# Shaping a Nanobody Interface on a Response Regulator Domain

The target is a response regulatory domain from an Elusimicrobiota protein, and the binder is a nanobody. Domains of this family typically receive a phosphoryl group during bacterial signalling.

Target sequence: MKKRILIVEDEASIIDLLTLVLTREGYEVFSCQTGRDAIATIKKVHPHLVILDVMLPGLDGASIVKIMSEDETLSSIPVIITSALVESEKLFSTHPQVKAFCSKPFVLTDFVAKAKQALGD
Starting nanobody sequence: EVQLQASGGGLVQAGGSLRLSCAASGRTFDISVMAWFRQAPGKEREFVTAILWSSDYTSYTDSVKGRFTISRDNAKNTVYLEMNSLKPEDTAVYYCATLIRDRDDNTIIRGPGLYWGQGTQVTVSS

Modelled complex:
């Protein structure tokens, strides 16, 4: 059974790049391009990992993590935060669901390693 | 609908160079990323490099940085891999790949599979 990864990211090219490398690792990859749809999409997909951009149209990544942490059905799902803004790491540094912070632009091999670690692979 | 043809492999001495090509045909309109992977004997297929179709954005695995260069020719629907300073560890079958999405009208984009070309063998002798 493949583990499921949800990418919440508004840039299609970043989604495609991450989907390409994560699918090769044996994961089933889903994506969502707005923060507004993120929570409903998480509930529909039941992902084992959420990769979450901080700056999203609709609902930002910090708000999404907060909503996830307050919902007992979602609070155990690990999250990797992505951001072009290094200082946003401090917003998440003590949050138990956030397993890694990846600044843009990515080193794809480092990103894959962090995803595997978050999934216990 | 999309077909990928990788070519340009061969036998080369350590320190040598090769240039691989991957030509896409069929329904190429939706190409957004092209990548090279490689599979050495007894190992799993691993990521080498990728290029975005509409920008200069590239990504490389650490072991090939500075030695390999990916480039594209959109008019020919072709990507190239220029491999310099080759090492015996680069010996592998090299595969090109692209991602094709099933299009639908919802906000959930299921990431289907990678589409693979047939591989081309690169052998680097010591």
């Amino acid at each position: 059974m493949k583990k499921r990864i949800l990418i919440v990211e508004d840039e299609a090219s970043i989604i495609d790049l991450l989907t390409l490398v994560l699918t090769r690792e044996g994961y089933e990859v889903f994506s969502c391009q707005t923060g507004r749809d993120a929570i409903a999409t998480i509930k529909k997909v039941h992902p084992h990992l959420v990769i979450l951009d901080v700056m999203l149209p609709g609902l930002d990544g910090a708000s999404i993590v907060k909503i996830m942490s307050e919902d007992e059905t979602l609070s155990s799902i690990p999250v990797i935060i992505t951001s072009a803004l290094v200082e946003s790491e401090k917003l998440f540094s003590t949050h138990p669901q956030v397993k890694a912070f990846c600044s843009k632009p990515f080193v794809l091999t480092d990103f894959v390693a962090k995803a595997k670690q978050a999934l216990g692979d | 609908e999309v077909q990928l043809q990788a070519s340009g492999g061969g036998l080369v001495q350590a320190g040598g160079s090769l240039r691989l090509s991957c030509a896409a045909s069929g329904r190429t309109f939706d190409i957004s990323v092209m990548a090279w992977f490689r599979q050495a004997p007894g190992k799993e297929r691993e990521f080498v490099t990728a290029i975005l179709w509409s920008s200069d954005y590239t990504s490389y695995t650490d072991s090939v940085k500075g030695r390999f260069t990916i480039s594209r020719d959109n008019a020919k629907n072709t990507v190239y891999l220029e491999m310099n300073s080759l090492k015996p560890e680069d010996t592998a079958v090299y595969y090109c790949a692209t991602l094709i999405r099933d299009r639908d009208d919802n906000t959930i984009i299921r990431g289907p599979g990678l589409y693979w070309g047939q591989g081309t063998q690169v052998t680097v002798s010591s």

Every structure and binding effect described here is a computer prediction, not a laboratory measurement. Residues are numbered sequentially along each chain shown, not by an antibody scheme.

The site combines a target helix running through D16, L17, L20 and R24 with the neighbouring strand, E28 to C32. D37, T41 and K44 border one side; P105, F106 and L108 border another. In the starting model, the binder's V33, A35 and F37 meet L20, while its long CDR3 loop runs beside the strand. Each variant below is compared with the best design so far, which changes only when a variant is predicted to be better.

## CDR3 beside E28 and F30

The first change is R110W. In the starting design, R110 in CDR3 forms a salt bridge with the target's E28 and lies against F30. The variant is predicted to be harmless, neither better nor worse, so the starting design stays in place. W110 loses the salt bridge but keeps its contact with F30. Aromatic packing there may make up for the lost charge pair.

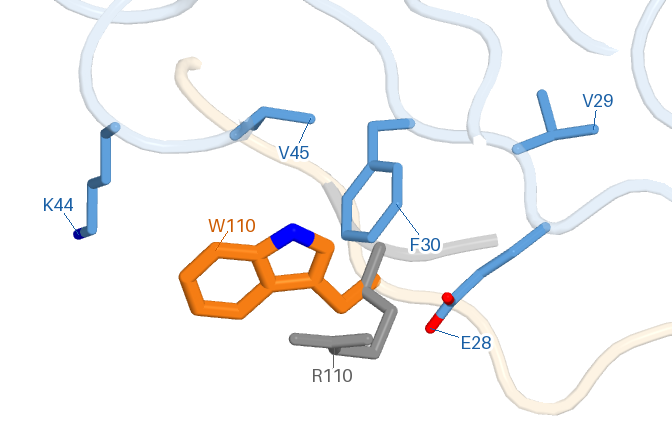
R110W beside target residues E28, V29, F30, K44 and V45, with the old side chain in gray, the new one in orange and the target in blue. Only one of the repeated predictions is pictured each time, with dashes for its possible hydrogen bonds; a bond that most other predictions lack is treated as absent in the text.

R110D tests the same position with the opposite charge, again replacing the arginine that pairs with E28 and covers F30. It is a poorer predicted binder and is not kept. D110 only grazes F30, and the salt bridge is gone. Y57 gains a hydrogen bond to the backbone of F106, but this doesn't rescue the variant. A likely reason is that aspartate places a negative charge near the negative E28.

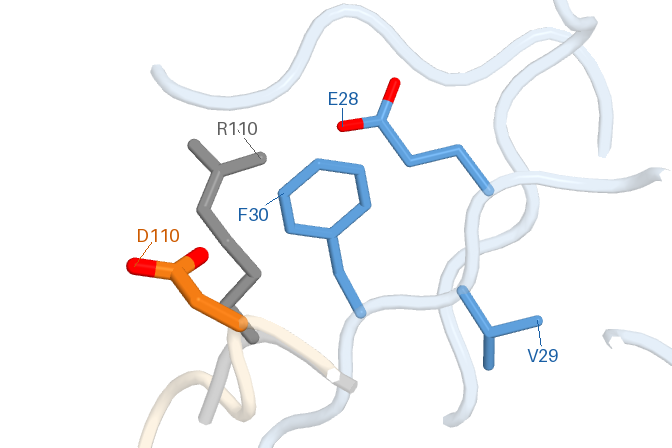
R110D beside target residues E28, V29 and F30.

## CDR1 and CDR2 around the helix

S32G moves to CDR1, where S32 hydrogen-bonds to the target's D16 and rests against it. No real change is predicted, and the starting design remains the reference. G32 has no side chain to make that bond and leaves only a slight contact with D16, while L52 now reaches L17. The serine's bond seems to contribute little, perhaps because the binder's R101 also pairs with D16.

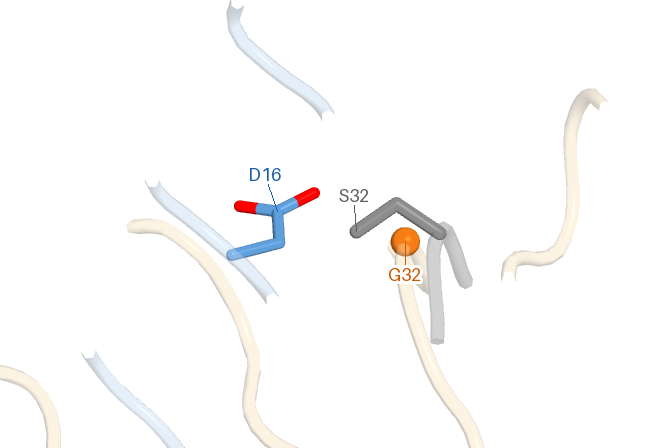
S32G beside target residue D16.

Y57M replaces a CDR2 tyrosine that sits against the target's L17 and P105. The change is expected neither to help nor to hurt, so it is not carried forward. M57 holds on to L17 but gives up P105, and L52 gains contact with L17. Methionine is also large and largely nonpolar, which may be enough beside a leucine.

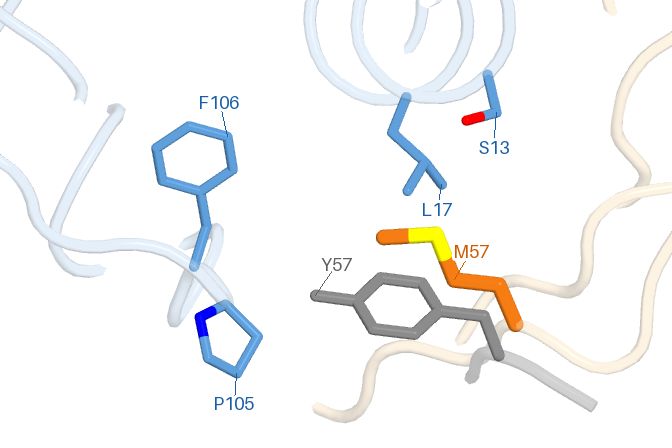
Y57M beside target residues S13, L17, P105 and F106.

R110I returns to the arginine facing E28 and F30, this time with a nonpolar, uncharged side chain. The predicted effect is neutral, and the best design so far is still the start. I110 loses the salt bridge yet stays packed against F30. Like R110W, this suggests that nonpolar contact with F30 can stand in for the charge pair.

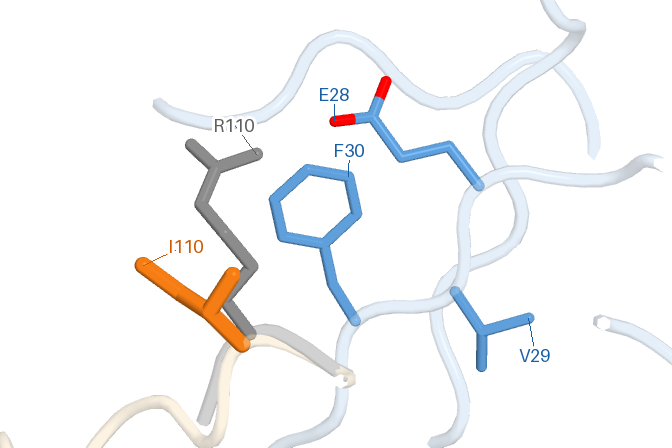
R110I beside target residues E28, V29 and F30.

S59A trims a small CDR2 side chain that touches the target's L108. It is predicted to be harmless, and the starting design is retained. A59 makes only light contact with L17 and L108, and S32 loses its hydrogen bond to D16. Since serine and alanine are both small, little nonpolar contact was probably at stake.

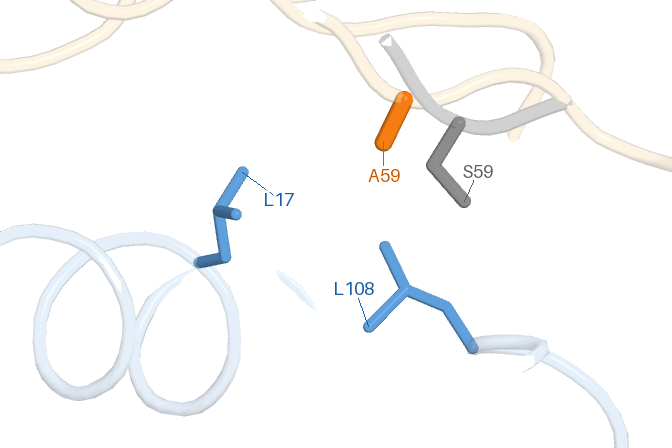
S59A beside target residues L17 and L108.

## CDR3 along the strand, and CDR1 at L20

T107V exchanges a CDR3 threonine that leans on the target's D37 for a valine of similar size. This variant is a better predicted binder and becomes the best design so far. V107 keeps the contact with D37. Elsewhere, L52 reaches L17, and the backbone of I109 makes an added hydrogen bond to S31. Valine lacks threonine's polar hydroxyl, which may make it easier to bury, but the contacts don't settle the cause.

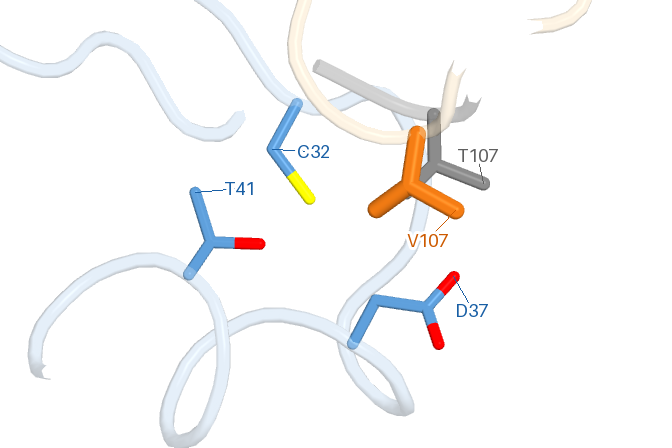
T107V beside target residues C32, D37 and T41.

I109L is built on that new best design, where I109 bonds to the target's S31 through its backbone. The result is predicted to be about equal, so I109 stays. L109 loses those bonds and only brushes F30. The R110 salt bridge with E28 and the backbone pairing between G111 and V29 also disappear, while V33 gains L17 and P112 gains T19. The contacts don't fully explain why such losses cost so little.

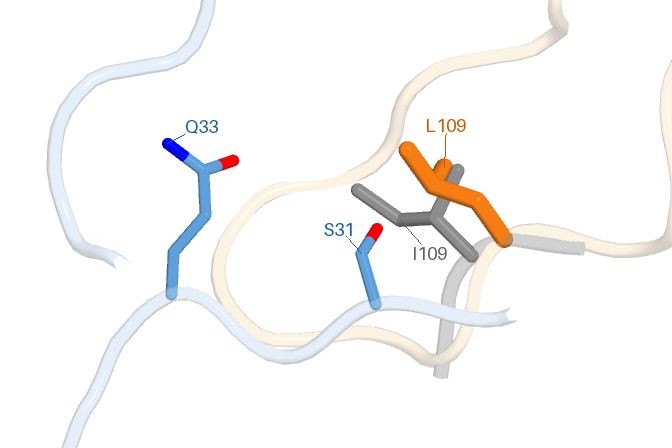
I109L beside target residues S31 and Q33.

A35V enlarges a CDR1 alanine that sits directly against the target's L20. The variant is predicted to be very harmful, and the design carrying T107V remains the best. The modelling gives no trustworthy arrangement of the two proteins, so there are no new contacts to interpret. Valine's extra bulk may be too much for the space beside L20.

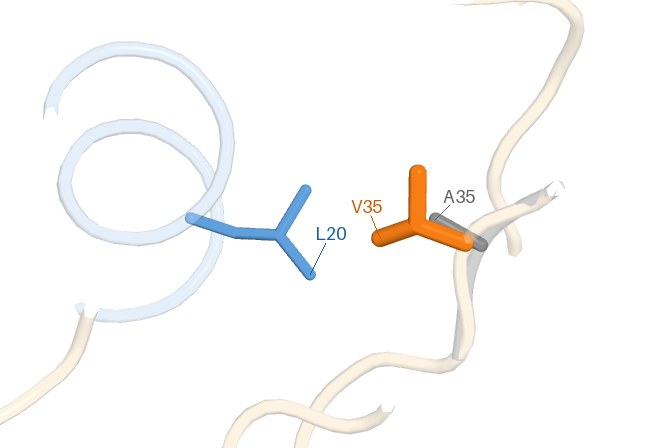
A35V laid onto the earlier design's pose, beside target residue L20.

I108L swaps one nonpolar CDR3 side chain for another of the same size but different shape. I108 nestles against the target's T41, K44 and V45. The change is expected to hurt, and I108 is kept. L108 loses those neighbours and instead pairs with S31 through its backbone. V107 leaves D37, and I109 loses its bonds to S31. Size and polarity hardly differ, so the cause may lie in this wider rearrangement of the loop.

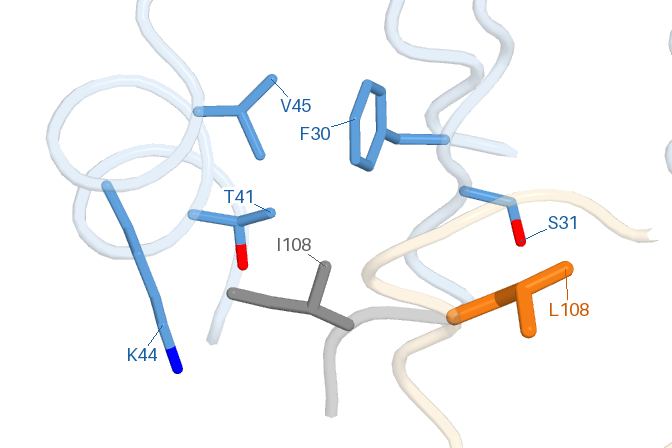
I108L beside target residues F30, S31, T41, K44 and V45.

G111P replaces a CDR3 glycine whose backbone pairs with that of the target's V29. It is a predicted gain, and the design now carries G111P together with T107V. P111 gives up the pairing but packs against E28 and F30. Nearby, N106 pairs with Q33 and I108 with S31, both through the backbone, and P112 meets T19. In exchange, I108 leaves T41 and K44, and I109 loses its backbone pairing with S31. Proline offers a nonpolar surface that glycine lacks, which may outweigh the lost bond.

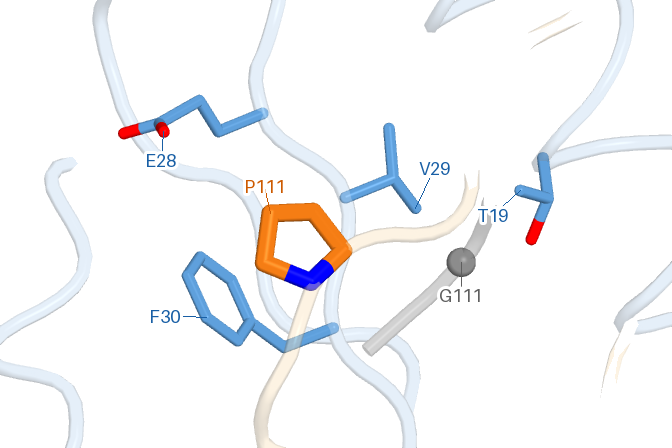
G111P beside target residues T19, E28, V29 and F30.

P111Q tests that new proline, which covers E28 and F30, by replacing it with a longer, polar side chain. The variant is a poorer predicted binder, so P111 stays. Q111 recovers the backbone pairing with V29 but loses the packing on E28 and F30. N106 no longer pairs with Q33, and L114 loses T23, although Y57, L99 and I108 gain contacts. Here, nonpolar packing seems to be worth more than the recovered backbone bond.

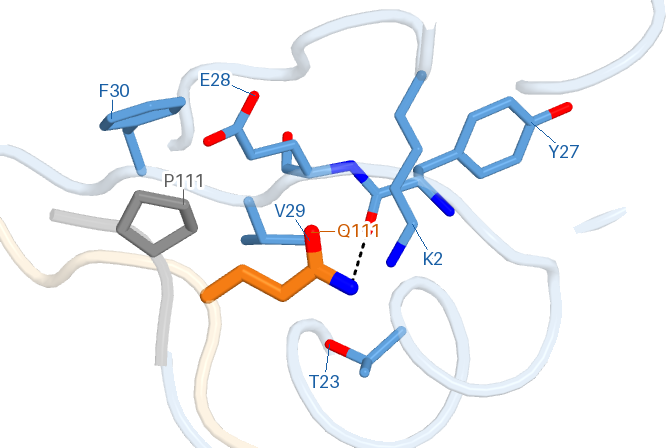
P111Q beside target residues K2, T23, Y27, E28, V29 and F30.

## The binder's side of L17 and L20

V33A shortens a CDR1 valine that fits against the target's D16 and L20. A large predicted loss follows, and V33 is retained. A33 scarcely reaches L20. F47 moves onto L20, but L114 loses both L20 and T23, and Y57 loses its hydrogen bond to the backbone of F106. Alanine probably supplies too little nonpolar bulk here.

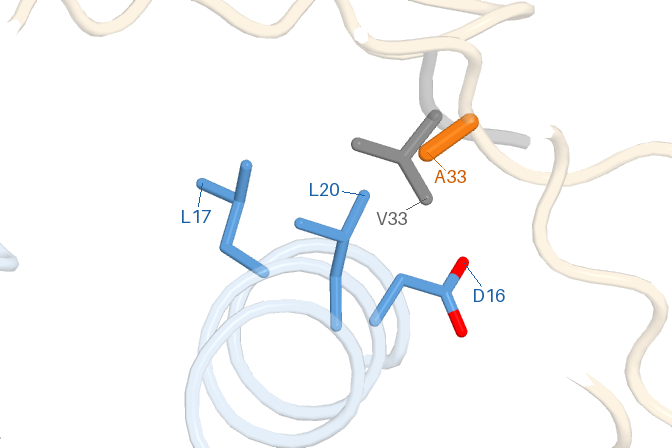
V33A beside target residues D16, L17 and L20.

Y57F removes only the hydroxyl of the CDR2 tyrosine. In the best design so far, Y57 packs on the target's L17 and hydrogen-bonds to the backbone of F106. The change is predicted to make no clear difference, and Y57 remains. F57 keeps L17 and loses the hydrogen bond. The ring's nonpolar contact may therefore matter more than its hydroxyl.

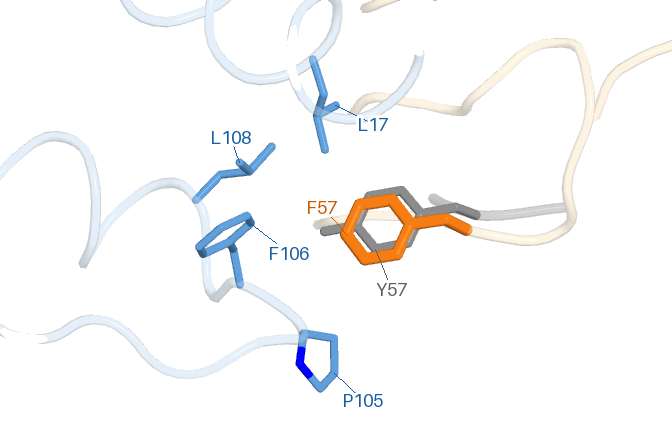
Y57F beside target residues L17, P105, F106 and L108.

A35L places a still larger side chain at the alanine facing the target's L20. It is expected to hurt badly, and A35 is kept. The whole binder shifts in the model. L35 makes only marginal contact with L17 and L20, V33 loses D16 and L20, and F37 loses R24. New contacts to S13, P105 and the backbone of F106 don't compensate. As with A35V, excess size is the likely problem.

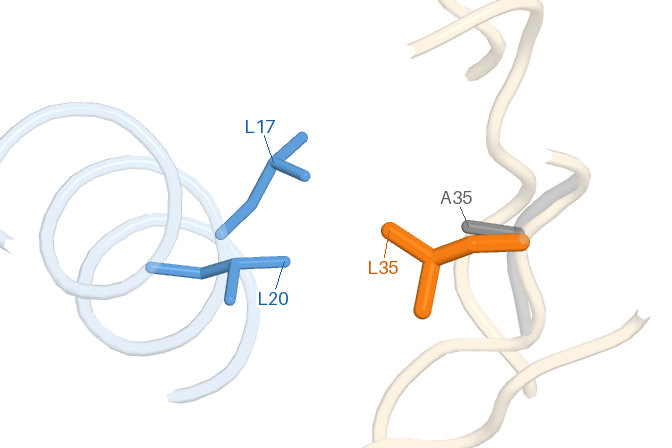
A35L in its new pose, with the old binder laid over it, beside target residues L17 and L20.

## CDR3 at S31

I108T revisits the CDR3 isoleucine. Since G111P was adopted, I108 has paired with the target's S31 through its backbone rather than packing on T41 and K44. The change is predicted to be helpful, and T108 joins the best design. It keeps the backbone pairing and adds a hydrogen bond to S31, while R101 shifts some of its packing from D16 to I15. Threonine's polar hydroxyl plausibly suits a serine neighbour better than a purely nonpolar side chain does.

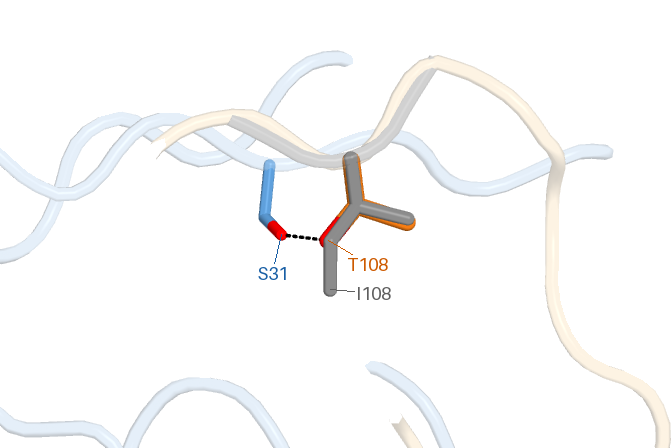
I108T beside target residue S31.

The overall best design therefore carries T107V/I108T/G111P. It is a far better predicted binder than the start, though the model of its interface is only moderately confident.

Final nanobody sequence: EVQLQASGGGLVQAGGSLRLSCAASGRTFDISVMAWFRQAPGKEREFVTAILWSSDYTSYTDSVKGRFTISRDNAKNTVYLEMNSLKPEDTAVYYCATLIRDRDDNVTIRPPGLYWGQGTQVTVSS

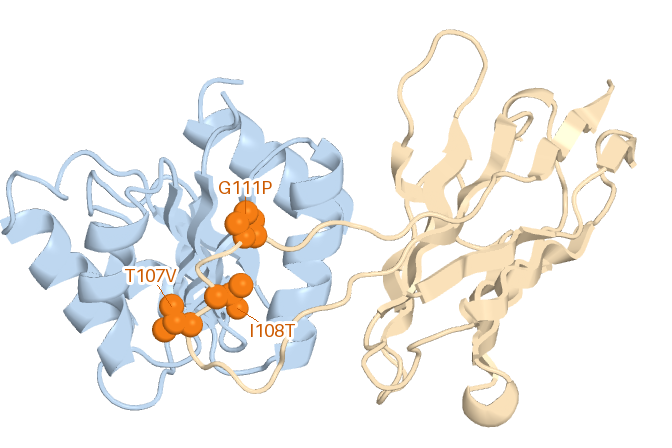
The whole final complex, with the target in pale blue, the binder in pale orange and the changed side chains as orange spheres.

## What this target wants from a binder

The predictions favor a close, nonpolar fit around the target's L20. Binder position 35 should stay small, since valine and leucine are both predicted to be very harmful. Position 33 should keep valine's bulk, because alanine falls far short. F37 and L114 also meet L20, but neither was varied, so keeping them is simply the cautious choice.

Along the strand, the predictions favor proline at 111 over both glycine and glutamine, with its nonpolar surface against E28 and F30. Position 110 accepts arginine, tryptophan or isoleucine, but a negative charge near E28 is best avoided. Position 108 favors threonine beside S31. Leucine looked poorer than isoleucine there, though that comparison predates G111P. Valine is favored at 107, near D37, for reasons that remain uncertain.

Other positions look more forgiving. Glycine at 32, methionine or phenylalanine at 57, alanine at 59 and leucine at 109 all leave predicted binding about level. These were tested one at a time, in differing versions of the design, so combining them could behave differently. R101 and R103 form salt bridges with D16 in the final model. They were not varied, but their positive charge suits that acidic residue and seems worth preserving.